Changing a minibinder against FliW

The target was the flagellar biosynthesis protein FliW from Arcobacteraceae.

Target sequence: MYKVVLPILGFENVETLEIEKLDDLMSFLILGEKTKMSVVNIDGLSKVSFDFQIDEDVLEKLKIKSRDDFNIYFSVVSQNPVEYSIINLVSPIFINEKEKLIGQYVTSEKVEPYLASINKCSTIQ

Starting binder: MSEYQRFGRAMRKLLERVPNVTPEQKRRIDEYLKKFADDTITVEDMEEFIELLKEILEANPGDQYLTTVIAMVALLRMIKKAEQ

Modelled complex:
């Protein structure tokens, strides 16, 4: 049981959730009876770097004192049509496993995300 | 272990949850997943794999596991292109 201390986009009224771990790369957030959200751990992406400053109040809410206190995940965003589904690199999800805290960090900075979409990838040529 | 090998393992687990996959499609999936496991996957291979996954998606509309795999391969392809 994880406590949501920063709202998850689209699911702002979810205050607690369960996490189904598939392996050290993939997990699912159980947001409701019929609702799962796929999340990908950033540690599996060697070329993705984080260059945004984390607000002090965000660190406090997540009880983060060092890099060892959390892992960063990116949500898979289902689209319509479904082939446009992407990985959201702009609004990372922080998980403190020790404290059982989760939060989505919505950055105000302009970060050029690595967004993936079947159709976007085919048209970027 | 490279990120491509780690992602390949996760994708195998996700694809096992996808119901409507023909035996020929399973053979094709195994060929691509072996390239991830052997760390020999190329950008062209990933483009071909995405096309196969889109074909499978037609028989599994809205499948969350398949959609996740598609998004993962697309991201890895963009990362590998940037390494060139």
């Amino acid at each position: 049981m994880y406590k949501v201390v920063l709202p998850i986009l689209g699911f702002e009224n979810v205050e607690t959730l369960e996490i189904e771990k598939l392996d050290d790369l993939m997990s699912f957030l159980i947001l409701g009876e019929k609702t799962k959200m796929s999340v990908v751990n950033i540690d599996g992406l060697s070329k993705v770097s984080f260059d945004f400053q984390i607000d002090e109040d965000v660190l406090e809410k997540l009880k983060i004192k060092s890099r060892d206190d959390f892992n960063i995940y990116f949500s898979v965003v289902s689209q319509n049509p479904v082939e446009y589904s992407i990985i959201n690199l702009v609004s990372p999800i922080f998980i403190n496993e020790k404290e059982k805290l989760i939060g989505q960090y919505v950055t105000s900075e302009k970060v050029e995300p690595y967004l993936a979409s079947i159709n976007k990838c085919s048209t970027i040529q | 272990m490279s990120e491509y090998q780690r992602f390949g393992r996760a994708m195998r687990k996700l694809l096992e949850r996808v119901p409507n996959v023909t035996p020929e499609q399973k053979r094709r999936i195994d060929e691509y997943l072996k390239k991830f496991a052997d760390d020999t996957i190329t950008v062209e291979d990933m483009e071909e794999f995405i096309e196969l996954l889109k074909e499978i998606l037609e028989a599994n509309p809205g499948d969350q596991y398949l959609t996740t795999v598609i998004a993962m391969v697309a991201l890895l392809r963009m990362i590998k292109k940037a390494e060139q």

All structures and changes in binding described here were computed, and none was measured.

Basically, L14A, I70V, A74R and R77I together left predicted binding about where it was. Ala14 touched the target's Met26 instead of Leu22 and Phe28, while Val70 reached its Val82 and Arg74 hydrogen-bonded to its backbone at Glu83 and Ser85. Position 77 made no lasting contact either way, and the binder's Lys13 lost a salt bridge. Gains may have offset losses, and the start remained the running best.

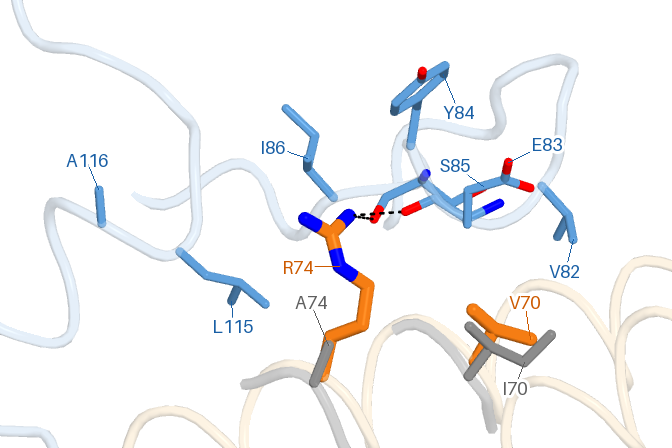
A74R and I70V near target Val82, Glu83 and Ser85, with old side chains gray, new ones orange and target residues blue. The close-ups each come from a single predicted structure, whose polar contacts are dashed; the text goes by what most predictions agree on, which may be fewer bonds.

Modelling placed the mutant with K13I, A71R and E83A far below the running best. It had no reliable bound position. Ala71 had rested against the target's Ser85 and Ile86, where arginine may not fit, but Lys13's salt bridge to target Asp23 was also removed, so no single change could be blamed.

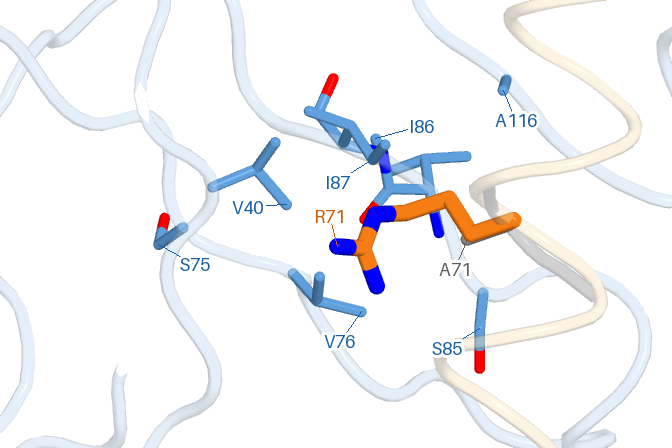
A71R laid onto the earlier pose, near target Ser85 and Ile86.

A10S greatly increased the binder's predicted affinity. Alanine had only brushed the target around Asp23, whereas serine hydrogen-bonded to that aspartate. A hydroxyl probably suited the spot because it offered the carboxylate a partner while adding little bulk. This mutant became the running best.

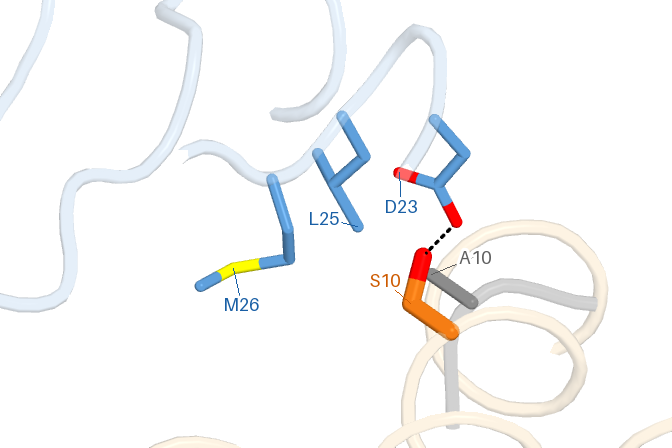
A10S beside target Asp23, Leu25 and Met26.

With R6Y, F7L and S10G, the binder was predicted to bind less tightly. Glycine gave up the new hydrogen bond, and Tyr6 found no steady partner. Phe7 had touched the target's Leu25, Val40 and Leu45, but the smaller leucine kept only Leu45. The binder also shifted, perhaps because its first helix was less well anchored.

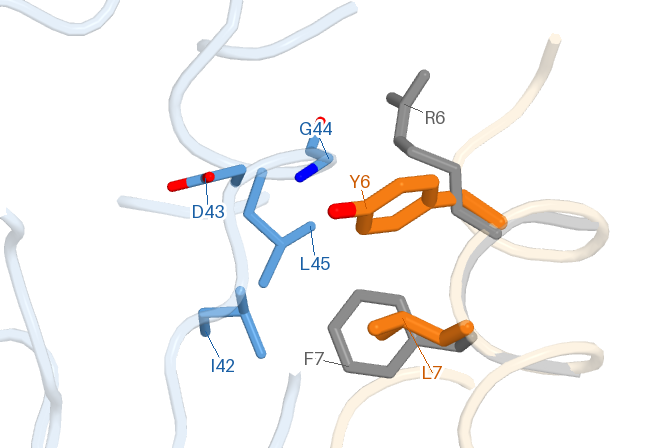
F7L and R6Y near target Asp43 and Leu45, with the old binder laid onto the new pose.

R6F alone was a predicted regression from the running best. Arginine had only grazed the target, while phenylalanine lay against its Asp24, Leu25 and Gly44. The added contact did not explain the decline.

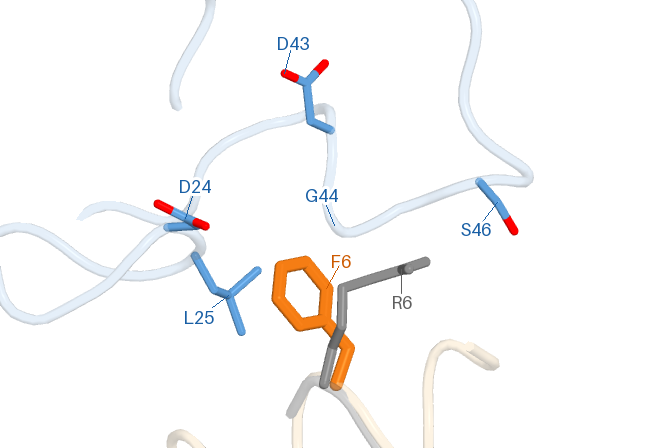
R6F beside target Asp24, Leu25 and Gly44.

When I79D was examined, computed binding was diminished. Isoleucine had scarcely reached the target's Lys47; aspartate hydrogen-bonded to that residue's backbone and pressed against its Leu45. A charge beside leucine may have been costly, and the binder's Glu83 also lost its salt bridge to Lys47.

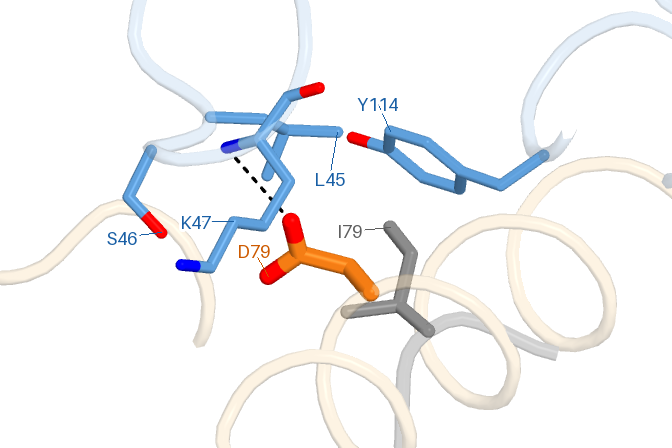
I79D beside target Leu45 and Lys47.

In essence, R17K pushed predicted binding neither up nor down. Arginine had formed a salt bridge with the target's Glu20 but also sat near its positive Lys36. Lysine did neither, so an attraction and a repulsion may have vanished together. The change was not kept.

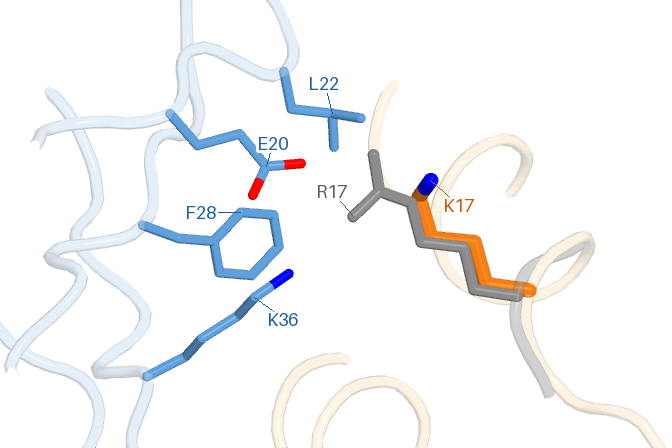
R17K near target Glu20, Leu22 and Lys36.

The prediction for T68Q fell far below the running best. Threonine had nestled against the target's Ser38 and hydrogen-bonded to it, whereas the mutant could not be placed with confidence. Glutamine can also form hydrogen bonds, so its greater length was the likely problem against this strand.

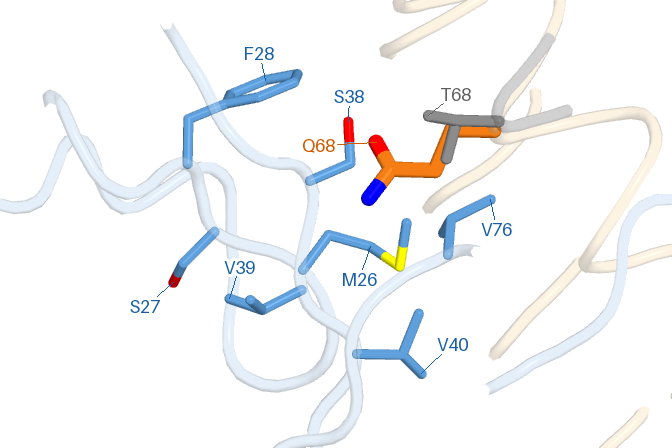
T68Q near target Met26, Phe28 and Ser38.

The mutant carrying K13R, I70H, I79T and E83Q had decreased predicted affinity. Arg13 preserved lysine's contacts, His70 added contact with the target's Glu83, and position 79 stayed marginal. Gln83 still touched target Lys47 but could not form the salt bridge, and the binder's Tyr65 lost a hydrogen bond to target Lys36. Either loss could have contributed.

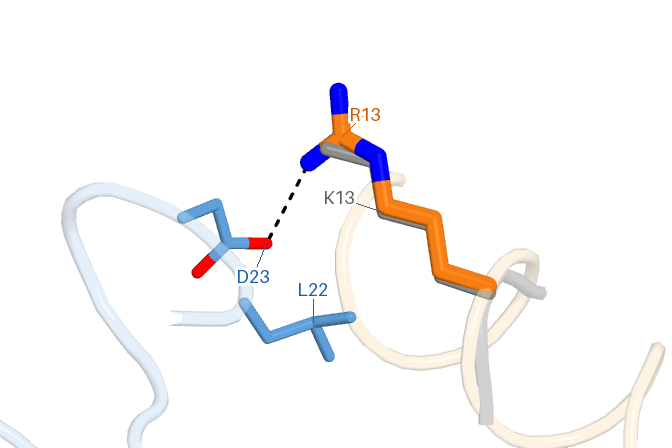
K13R beside target Leu22 and Asp23.

With Q5E, A59E, L75T and M78E, the modelled binder held on far less tightly. It adopted a different pose, with position 75 moving from the target's Ile87 to its Val90 and Ser91, and position 78 leaving its Tyr114. Positions 5 and 59 had no stable contacts before or after. Making hydrophobic interface residues polar plausibly unseated the fourth helix.

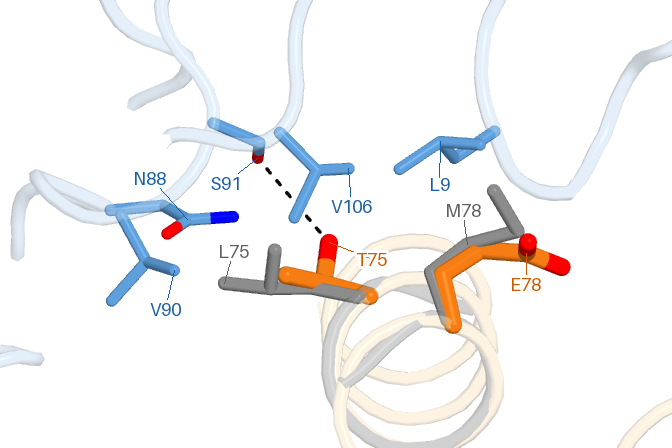
L75T and M78E near target Leu9, Val90 and Ser91, with the old binder laid onto the new pose.

K13H amounted to no real predicted change from the running best. Histidine still leaned on the target's Leu22 and replaced the salt bridge to its Asp23 with a hydrogen bond, apparently a fair exchange. Lysine was retained.

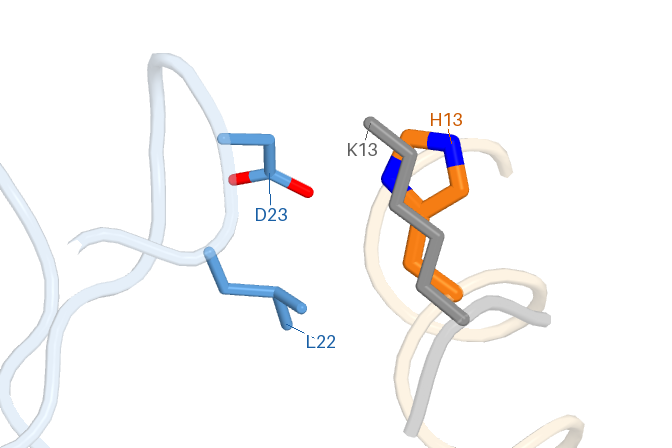
K13H beside target Leu22 and Asp23.

Next E3M was examined, and computed binding was enhanced. Glutamate had hydrogen-bonded to the target's Ser46, while methionine lay against the flanking Leu45 and Lys47. Hydrogen bonds compete with water, so nonpolar contact may have been worth more on this loop. E3M joined A10S in the running best.

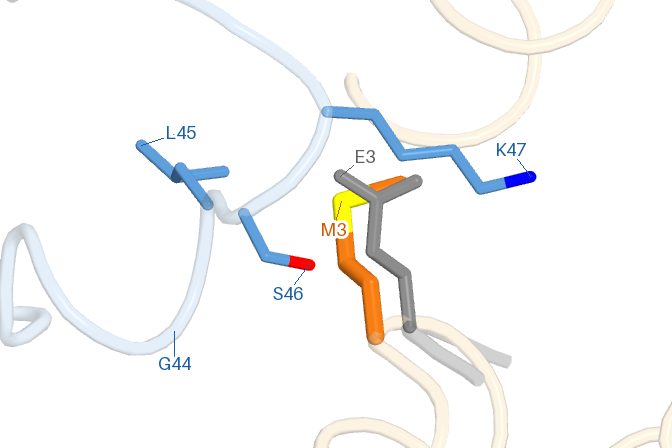
E3M beside target Leu45, Ser46 and Lys47.

Taken together, Q64P, T67D, L75I and M78R pushed predicted binding upward. In a shifted pose, Ile75 spanned the target's Ser85, Ile86 and Ile87, where leucine had met Ile87 and Ile118. Position 78 traded contact with target Ile118 for hydrogen bonds to the target backbone at Glu83 and Ser85, a natural role for arginine. These gains may have outweighed Pro64's lost hydrogen bond to target Lys36 and Asp67's reduced contact. All four changes were carried forward.

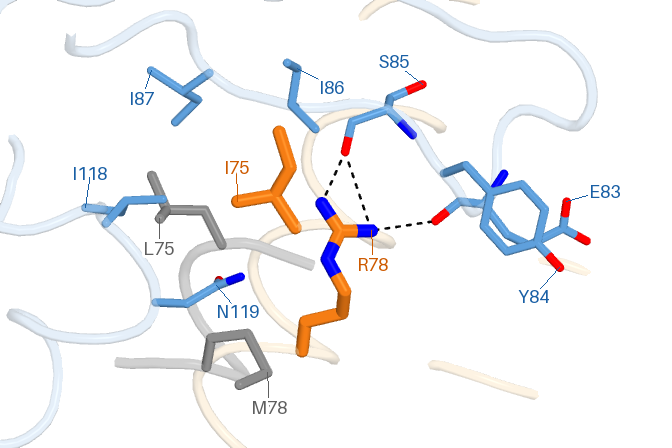
L75I and M78R beside target Glu83, Ser85, Ile86 and Ile87.

Computation ranked the combination of S10V, L14Y and E83V far below the running best. Valine touched the target's Asp23 but lacked serine's hydrogen bond. Tyr14 kept target Leu22 and Phe28 while losing Met26, and binder position 83 had no steady partner in either form. Given the effect of A10S, the missing hydroxyl was a likely contributor.

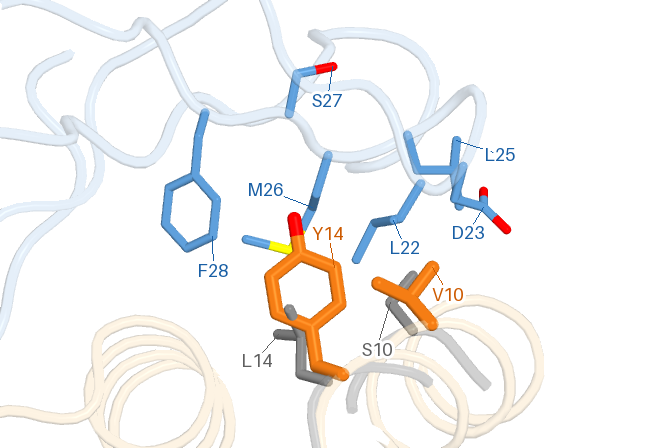
L14Y and S10V near target Leu22, Asp23 and Phe28.

Putting I50K, A71K and I75E on the binder sharply decreased predicted affinity. No dependable complex emerged. Ile50 and Ala71 had only skimmed the target, but Ile75 had lain against its Ile86 and Ile87. Charges were probably hard to accommodate on this nonpolar face of the binder.

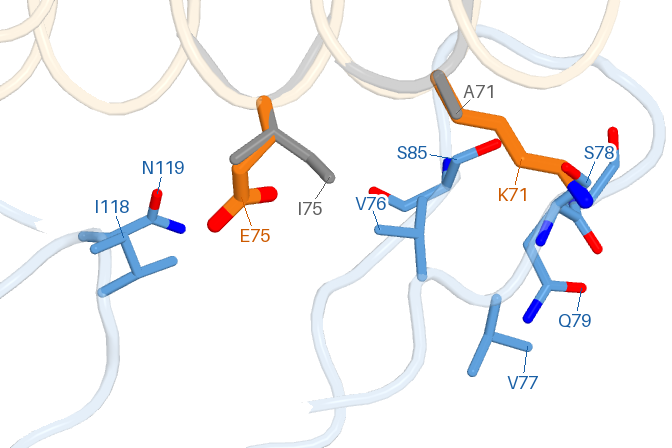
I75E and A71K laid onto the earlier pose, near target Val76, Ser78 and Ser85.

With F7I, L14F, I50T and Y65K, the binder was expected to bind much less tightly. The pose shifted, Ile7 kept only target Leu25 from phenylalanine's hydrophobic patch, and Phe14 lost target Phe28. Lys65 lacked tyrosine's hydrogen bonds to the target's Glu20 and Lys36, while position 50 stayed peripheral. The effects of these losses could not be separated.

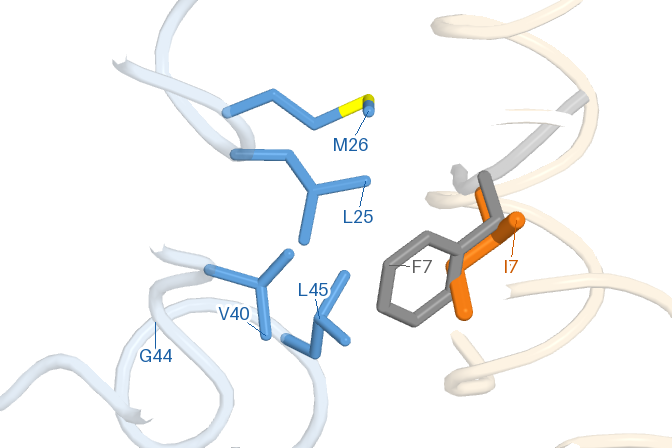
F7I near target Leu25, Met26, Val40 and Leu45.

The mutant combining R17K, L66I and I70A was a predicted improvement and became the running best. Lys17 gave up the salt bridge to target Glu20, Ala70 drew back from target Val82, and position 66 remained without a steady contact. The binder's Met3 regained target Leu45, but otherwise the contacts did little to explain the gain.

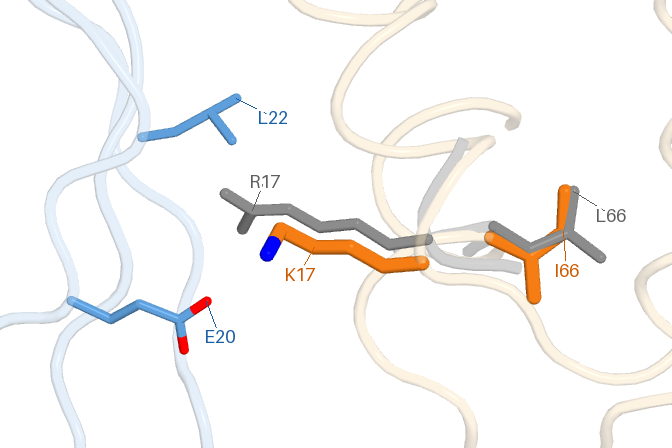
R17K and L66I, with target Glu20 and Leu22.

When R6Y was examined alone, computed binding was essentially unaffected. Tyrosine kept contact with the target's Leu25 and added its Gly44, perhaps compensating for arginine's hydrogen bond to the backbone of target Asp43. Arginine stayed.

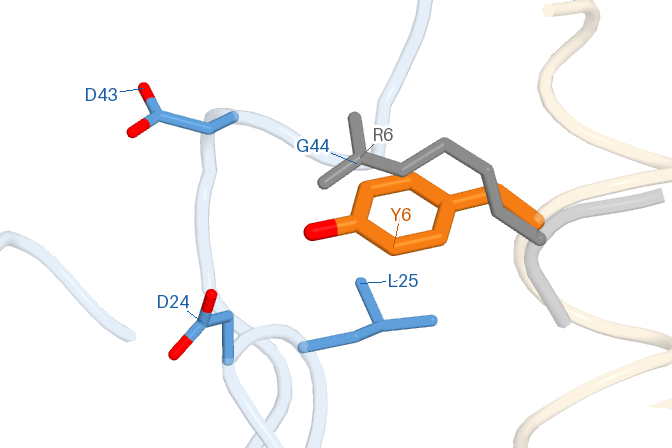
R6Y beside target Leu25, Asp43 and Gly44.

Basically, R6K left predicted binding where it was, and it was not adopted. Lysine still rested on target Leu25 without the hydrogen bond to Asp43, suggesting that this bond contributed little.

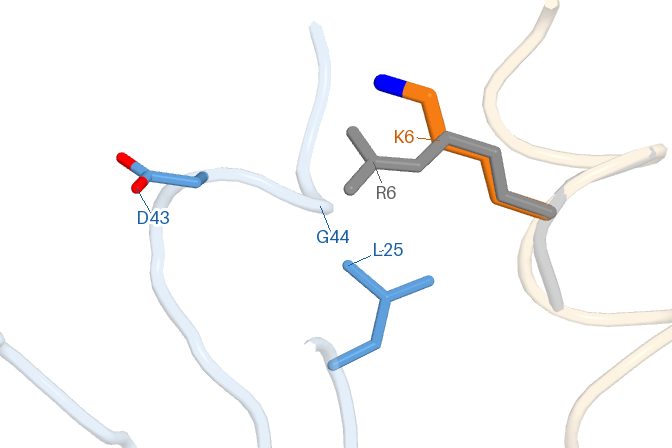
R6K beside target Leu25, Asp43 and Gly44.

The best design overall carried E3M, A10S, R17K, Q64P, L66I, T67D, I70A, L75I and M78R. It had a confidently modelled interface and was predicted to bind far better than the start.

Final binder: MSMYQRFGRSMRKLLEKVPNVTPEQKRRIDEYLKKFADDTITVEDMEEFIELLKEILEANPGDPYIDTVAAMVAILRRIKKAEQ

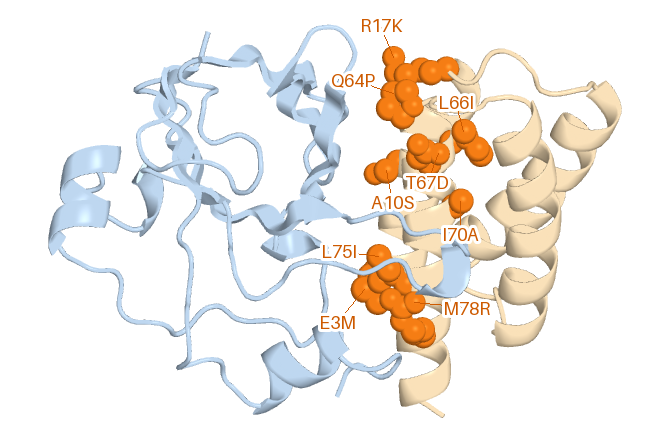
The final complex, with the target pale blue, the binder pale orange and side chains that differ from the start as orange spheres.

The predictions favored an interface carried by the binder's first and fourth helices. On the first, they favored hydrophobic side chains: Met3 on target Leu45, Phe7 across target Leu25, Met26, Val40 and Leu45, and Leu14 on target Leu22, Met26 and Phe28. The target's Asp23 was best served by a small hydrogen-bond donor, Ser10, supported by lysine or histidine at binder position 13. Position 6 accepted arginine, lysine or tyrosine, although phenylalanine fared worse in an earlier design.

On the fourth helix, the favored design had Tyr65 hydrogen-bonding to target Glu20 and Lys36, a compact Thr68 on target Ser38, a small Ala71, and nonpolar Met72 and Ile75, with Arg78 reaching the target's backbone. Single changes argued against glutamine at binder position 68 and aspartate at 79. Less directly, combined changes argued against shrinking Phe7, removing the hydroxyl of Ser10, placing long charged side chains at 71, or making position 75 polar.